Scientist: The nanobody covers a mostly helical surface on the DhaL domain of D-erythrulose kinase from Mycolicibacterium smegmatis, where acidic side chains border a hydrophobic patch. Both chains are numbered sequentially, without an antibody scheme.

The target is: RLVARAFDAMAEALADAEEELGRIDAVAGDGDHGRGMVKGSSAAREAAASALSEGAGQGSVLNAAGKAWAAKAGGTSGVLWGALLTALGARLGDTGRPDSSVIAAGVRDAYDALIRLGGAAPGDKTMLDAMLPFTEELERRVAQDESWQSAWRAAADVATEAARATADLRPKIGRARPLAERSVGTPDAGATSLALCARTVAD

The starting binder is: QLQLVESGGGLVQAGGSLRLSCTASGSVRNMGWFRQGPGKEREFVASINVILDTIYYVDSVKGRFTISRDNAKNTLYLQMNSLKSEDTAVYYCAAKLRGSTSRGYHWGKGTRVTVSS

Here is the predicted structure of the unmutated complex.
């Protein structure tokens, strides 16, 4: 099923990217982003498979996966991914196949949850810098009557470029000021991993 | 077992160009080039992370060497321009296997590049 394949794909891609995400994170962080994402996505994969085997609907599967991600990954990124998946799951619900507009609304709800929880804004060099362009492109294409699959692929491309563009940004929150200067020239690890996940779901 | 097959080495005059190729037999998450010159230790030249498309070069080759990849052929290229005598070395393709937790590189047999005056 689509949800199970998405978690499998994300877990595999993050495992393959673990070392590089750690390298990117180590420039101005503690170097643990790759490891945390692997732990979170692996736990989410297992929780999703377990929920599906018990007959759970897609919204409940996403909620279970989000809780597992938050619990296992730890740290700020784990909490944010948990909130993201939970918000998406709540919008998609457990019955039927959500149409394109419901999927776009779920992604917007996920973005709004990150904004409320994190205290960061776009431009602060965080995962929001990929998430917002992703959300906007998805919404724009769905409003133009594109299939959600086509819209998602385009939004993932936009998110990828947005993540790369964070290399030009200077962090404004969550980091010591001396480390902010070292991060210019390197993309934000959280934006990079989010864009990677979006691309693997499109595949 | 991942196999890496290099080609493209040879003798070239200083200022000239050469293109190395490396084809991998399996799925990789990193590919790159190292070199070992006479009497020197093996040194990093250039690499690409295939998952995130990030490219790195050692400072001494920036602007002269370009790494690129043909994903359909699972082949990495190193375009070497403005070659100098200091570039004379055996060039090794190196890669890390997808789905493996190993942090070590798999190595090719190497291809010799000689830059003459």
């Amino acid at each position: 099923r689509l949800v199970a394949r998405a978690f499998d794909a994300m877990a595999e891609a993050l495992a393959d990217a673990e070392e590089e995400l750690g390298r990117i994170d180590a420039v101005a962080g503690d170097g643990d982003h790759g490891r945390g994402m692997v732990k979170g996505s692996s736990a989410a994969r297992e929780a999703a498979a377990s929920a599906l085997s018990e007959g759970a609907g897609q919204g409940s599967v996403l909620n279970a996966a989000g809780k597992a991600w938050a619990a296992k990954a730890g740290g700020t990124s784990g909490v944010l991914w948990g909130a993201l998946l939970t918000a998406l799951g709540a919008r998609l619900g457990d019955t039927g196949r959500p149409d394109s507009s419901v999927i776009a609304a779920g992604v917007r709800d996920a973005y709004d949850a990150l904004i409320r929880l994190g205290g960061a804004a776009p431009g602060d060099k965080t995962m929001l810098d990929a998430m917002l362009p992703f959300t906007e492109e998805l919404e724009r294409r769905v409003a133009q009557d594109e299939s959600w699959q086509s819209a998602w692929r385009a939004a993932a491309d936009v998110a990828t470029e947005a993540a790369r563009a964070t290399a030009d940004l200077r962090p404004k929150i969550g980091r010591a000021r001396p480390l902010a200067e070292r991060s210019v020239g390197t993309p934000d690890a959280g934006a990079t991993s989010l864009a990677l996940c979006a691309r693997t779901v499109a595949d | 077992q991942l196999q890496l097959v290099e080609s493209g080495g040879g003798l070239v005059q200083a200022g000239g160009s050469l293109r190395l190729s490396c084809t991998a037999s399996g799925s990789v998450r990193n590919m790159g080039w190292f070199r070992q010159g006479p009497g020197k230790e093996r040194e990093f030249v250039a690499s690409i992370n295939v998952i995130l498309d990030t490219i790195y070069y050692v400072d001494s080759v920036k602007g002269r060497f370009t790494i690129s990849r043909d994903n359909a052929k699972n082949t990495l290229y190193l375009q070497m321009n403005s070659l100098k005598s200091e570039d004379t070395a055996v060039y090794y393709c190196a890669a890390k296997l997808r789905g493996s937790t190993s942090r070590g590189y798999h190595w090719g047999k190497g291809t010799r590049v000689t830059v003459s005056s």

Colleague: Every structure and outcome here is computed, so each verdict reflects a modelled interface and not a bench measurement.

Scientist: The first variant swaps V to T at binder position 28, L to P at 97 and G to N at 104. None of the old residues steadily touches the target. What happens?

Colleague: Computed binding goes up, making this the incumbent, the design that later swaps build on and are compared with. The new residues make no lasting contact either, so any explanation is indirect, perhaps a change in loop shape.

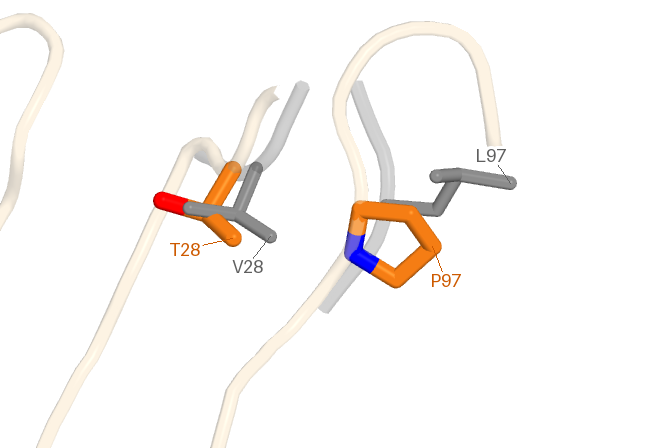
V to T at 28 and L to P at 97, with old side chains gray and new ones orange; target residues, blue in close-ups, are too distant to appear. These views use one predicted model apiece and draw its polar contacts as dashes; the text goes by what most predictions agree on, which may be fewer bonds.

Scientist: Binder R29 rests against target D16 and forms a salt bridge with E19. What about R to Y at position 29?

Colleague: That is predicted to weaken binding greatly, and the binder cannot be placed reliably. Tyrosine lacks the positive charge that probably suits this acidic spot.

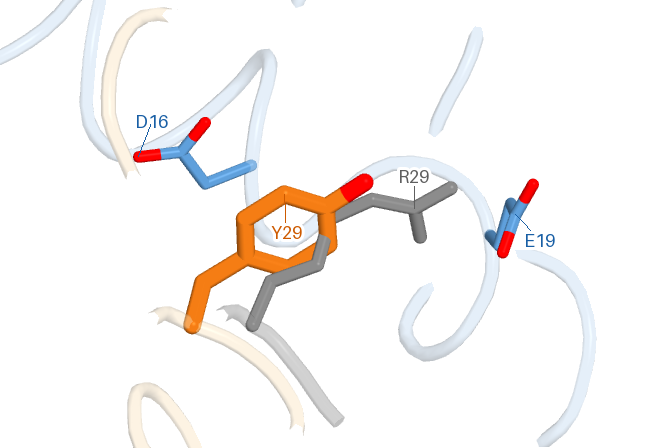
R to Y at 29, with target D16 and E19.

Scientist: And I to V at position 51? The isoleucine touches target D16, A17 and L196, and has a backbone hydrogen bond to R199.

Colleague: Computed binding falls steeply, leaving no trustworthy arrangement to inspect. Valine is only one carbon smaller, which suggests that the fit needs isoleucine's full reach.

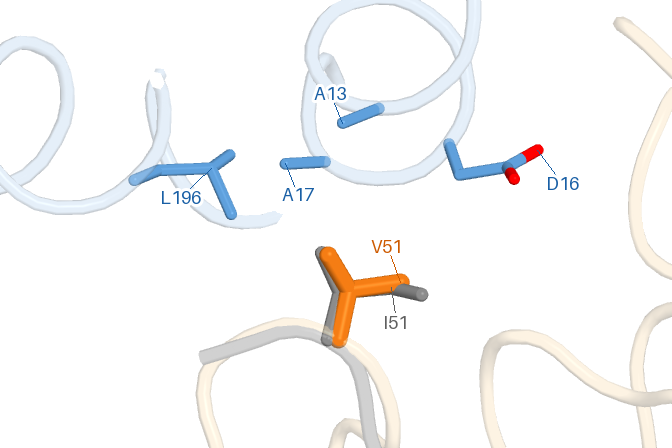
I to V at 51, with target A13, D16, A17 and L196.

Scientist: Binder L52 lies against target A17, E20, L21, T192 and L196. How does L to V at position 52 fare?

Colleague: Predicted binding is about level, so the incumbent stays. Valine keeps only target E20 and T192, while binder D59 comes near the similarly charged target E181. The contacts don't explain why that costs so little.

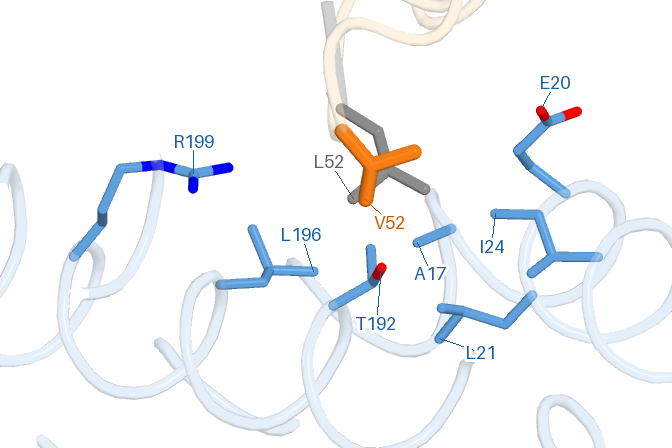
L to V at 52, with target A17, E20, L21, T192 and L196.

Scientist: What of K to N at position 96, where the lysine forms a salt bridge with target E19?

Colleague: There is a large drop in computed binding. The pose is uncertain, but a shorter, neutral asparagine presumably cannot replace that charge pair.

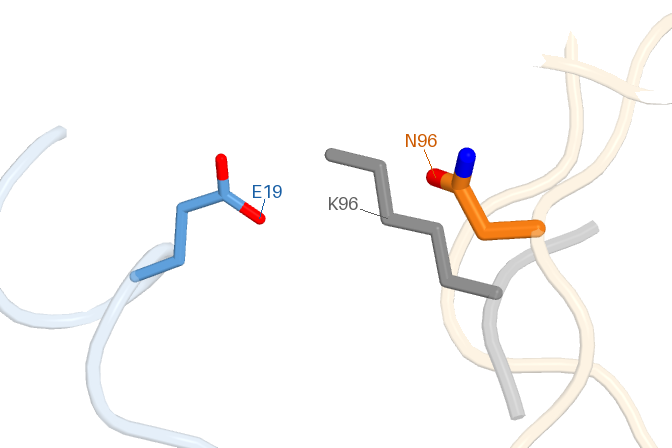
K to N at 96, with target E19.

Scientist: Back to the binder leucine beside target A17 and L196: L to Y at position 52?

Colleague: Binding is predicted to weaken sharply, with no dependable placement. A bulky phenol ring may not fit where leucine and valine do.

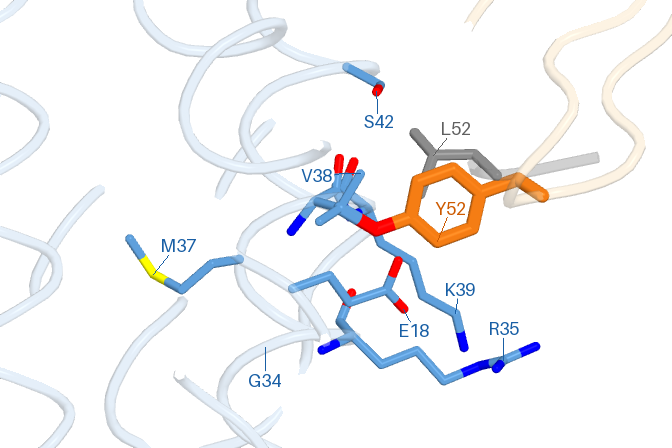
L to Y at 52, with the old binder overlaid on the new pose and target residues including E18, R35 and V38.

Scientist: Suppose L to Y at position 52 comes with T to Y at 54 and R to Y at 98. Binder T54 hydrogen-bonds to target E20, and binder R98 lies against target D16 in a salt bridge.

Colleague: Computed binding ends up far below the incumbent's, and the geometry is unresolved. Tyrosine at 52 is damaging enough alone, so this says little about the other swaps.

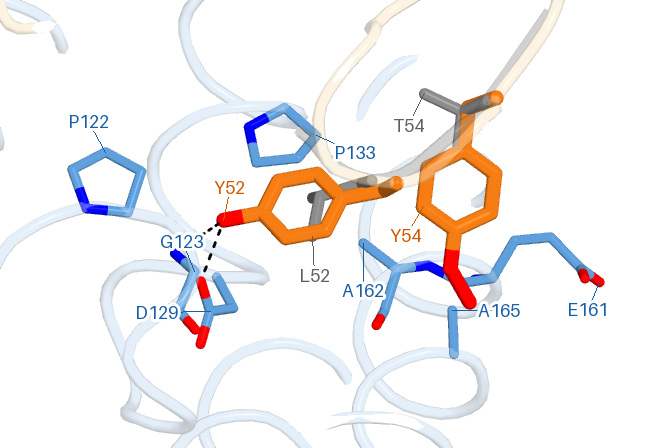
L to Y at 52 and T to Y at 54, with the old binder overlaid on the new pose and target residues including D129, P133 and E161.

Scientist: Next is N to F at position 49, P to L at 97 and N to D at 104. Of these binder residues, only N49 has a steady partner, target E20.

Colleague: Together they are predicted to weaken binding severely. No reliable contacts emerge. Phenylalanine might crowd target E20, or aspartate might be repelled by the acidic surface, but the effects can't be separated.

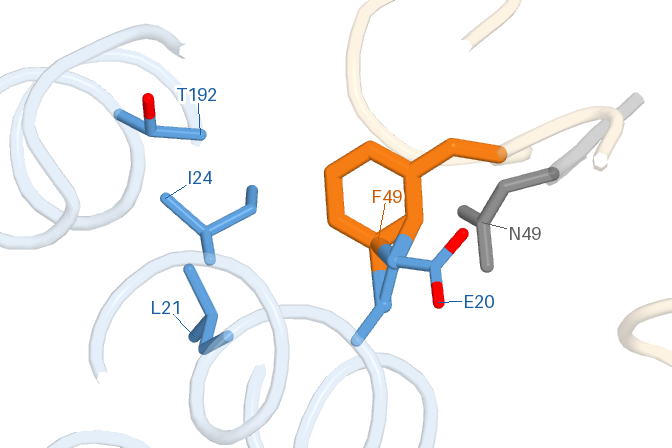
N to F at 49, with target E20, L21, I24 and T192.

Scientist: And P to L at position 97 alone? That proline has no regular partner on the target.

Colleague: Computed binding goes down. Leucine has no partner either, but elsewhere binder L52 loses target L196, binder K96 approaches the likewise positive target R23, and binder T54 settles against target E20. Since this reverses one of the first swaps, it shows that proline contributes, possibly by stiffening its loop.

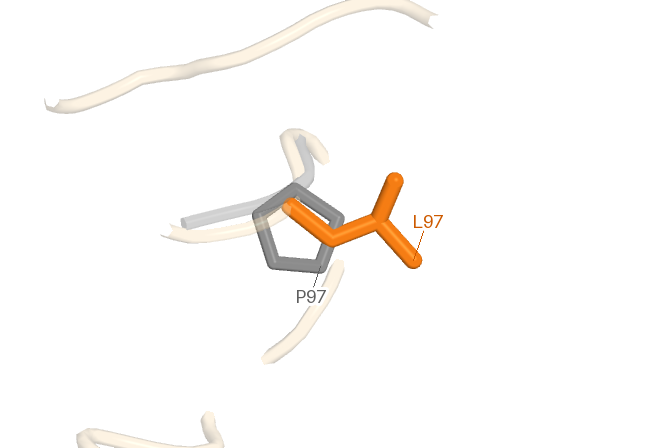
P to L at 97, with no target residue near enough to draw.

Scientist: Binder T101 also makes no sustained contact. What does T to R at position 101 do?

Colleague: It is predicted to strengthen binding slightly, and the swap joins the incumbent. Arginine forms a salt bridge with target E18, its long side chain apparently bringing another acidic group within reach.

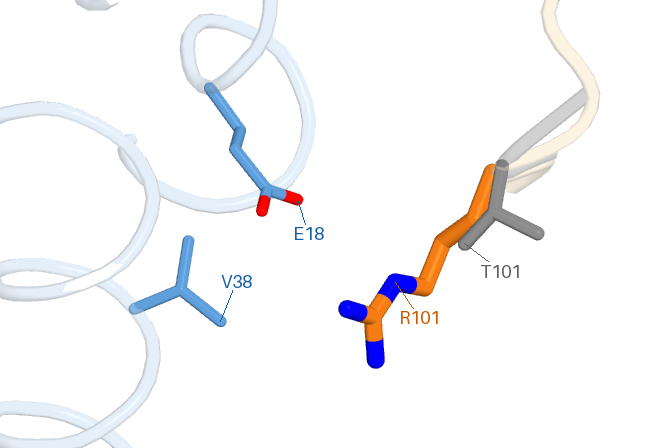
T to R at 101, with target E18 and V38.

Scientist: How about L to I at position 52? The leucine still touches target A17, E20, L21, T192 and L196.

Colleague: Computed binding hardly moves, so leucine stays. Like valine, isoleucine meets only target E20 and T192, and binder K96 now sits near the positive target R23. The site seems to tolerate these aliphatic shapes.

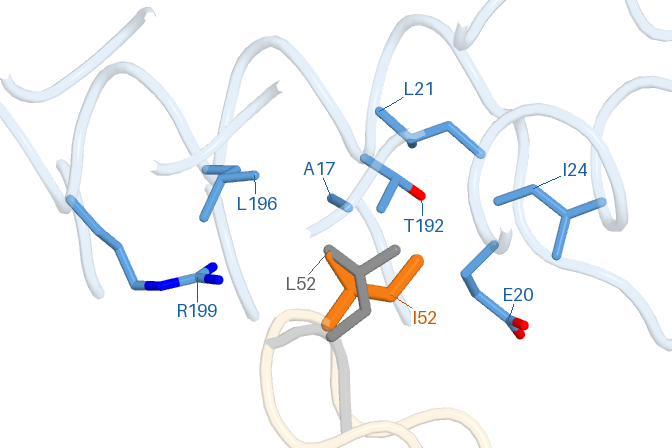
L to I at 52, with target A17, E20, L21, T192 and L196.

Scientist: And I to R at position 51, replacing the isoleucine against target D16, A17 and L196?

Colleague: Computed binding plunges, and the binder's position becomes doubtful. Although target D16 is acidic, arginine is probably too long and polar for the space by A17 and L196. With valine also faring poorly, the requirement looks like a close hydrophobic fit.

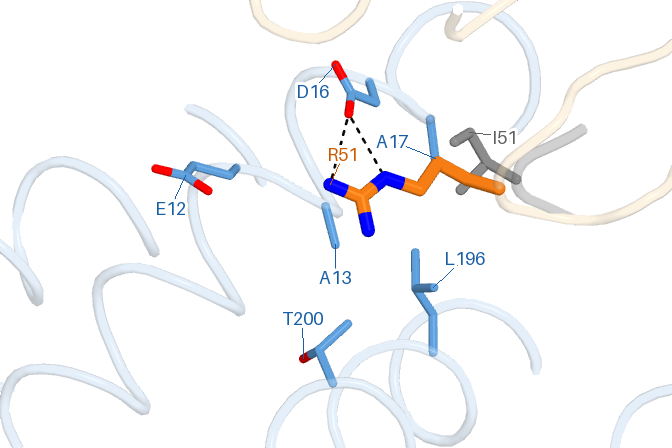
I to R at 51, with target residues including D16, A17 and L196.

Scientist: What follows from T to F at position 54, where threonine hydrogen-bonds to target E20?

Colleague: Computed binding rises, and this becomes the incumbent. The ring lies against target E20, I24 and T192. Binder L52 also gains a backbone hydrogen bond to target R164, and binder Y56 a hydrogen bond to target R23. The broader packing and new bonds likely outweigh the lost hydroxyl.

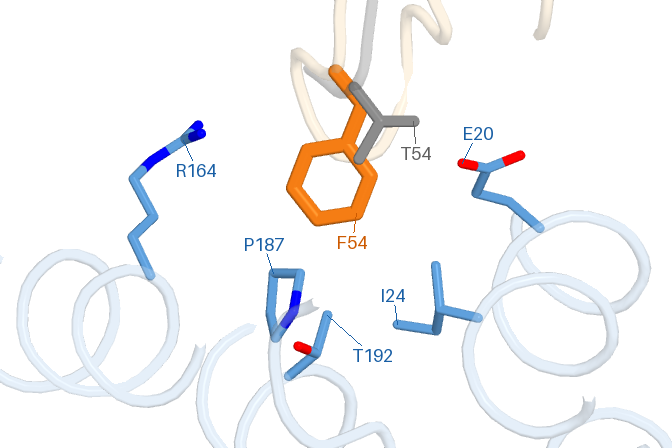
T to F at 54, with target E20, I24, R164, P187 and T192.

Scientist: Consider N to K at position 49, I to K at 51 and R to S at 103. On the target, the asparagine touches E20, the isoleucine D16, A17 and L196, and the arginine E19.

Colleague: The prediction is much weaker binding, without a credible pose. Lysine in the hydrophobic site at 51 is a plausible cause, though this variant doesn't isolate it.

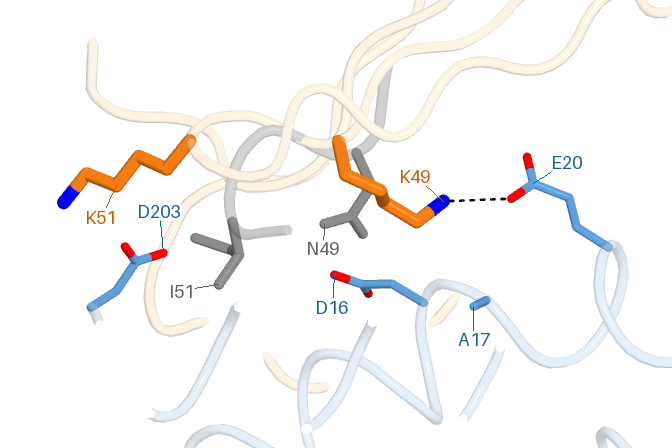
I to K at 51 and N to K at 49, with the old binder overlaid on the new pose and target D16, A17, E20 and D203.

Scientist: What about N to R at position 49, L to I at 52 and R to N at 103? The asparagine meets target E20 and the arginine target E19, while the leucine now contacts target A17, E20, R164, T192 and L196.

Colleague: Computed binding goes down a long way, and the new contacts can't be trusted. Isoleucine at 52 makes little difference in an earlier background, so suspicion falls on 49, 103 or the combination.

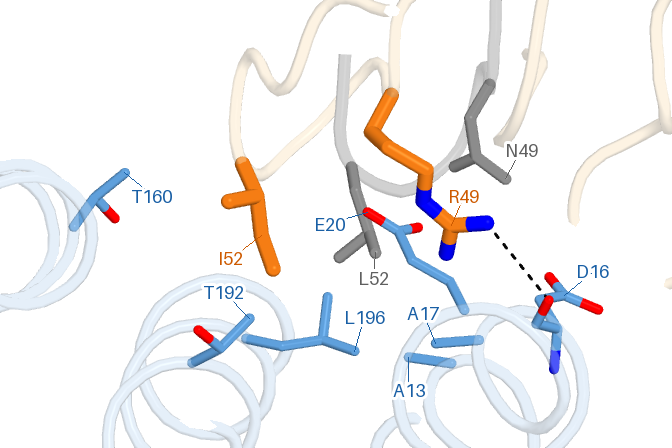
L to I at 52 and N to R at 49, with target residues including A17, E20, T192 and L196.

Scientist: Which design is best overall?

Colleague: The incumbent carrying T28, F54, P97, R101 and N104. Its predicted binding is far stronger than the starting binder's, with moderate confidence in the modelled interface.

Its sequence is: QLQLVESGGGLVQAGGSLRLSCTASGSTRNMGWFRQGPGKEREFVASINVILDFIYYVDSVKGRFTISRDNAKNTLYLQMNSLKSEDTAVYYCAAKPRGSRSRNYHWGKGTRVTVSS

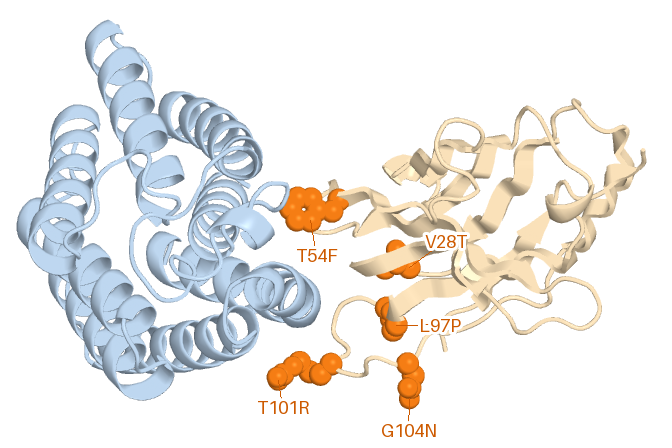
The final complex, with the target pale blue, the binder pale orange and side chains that differ from the start as orange spheres.

Scientist: So what does this target want from a binder?

Colleague: The predictions favor positive side chains along its acidic stretch: binder R29 and K96 for target E19, binder R98 for target D16 and, as a small extra, binder R101 for target E18. Beside these, they favor a hydrophobic group on the binder, with isoleucine at 51, an aliphatic residue at 52 and phenylalanine at 54. Binder Y56 supplies hydrogen bonds, and proline at 97 appears to help indirectly.

They disfavor tyrosine at 29 or asparagine at 96 in place of those charges, a smaller or positively charged residue at 51, and tyrosine at 52. Keeping binder N49 and R103 is prudent, although the evidence there comes only from combined swaps.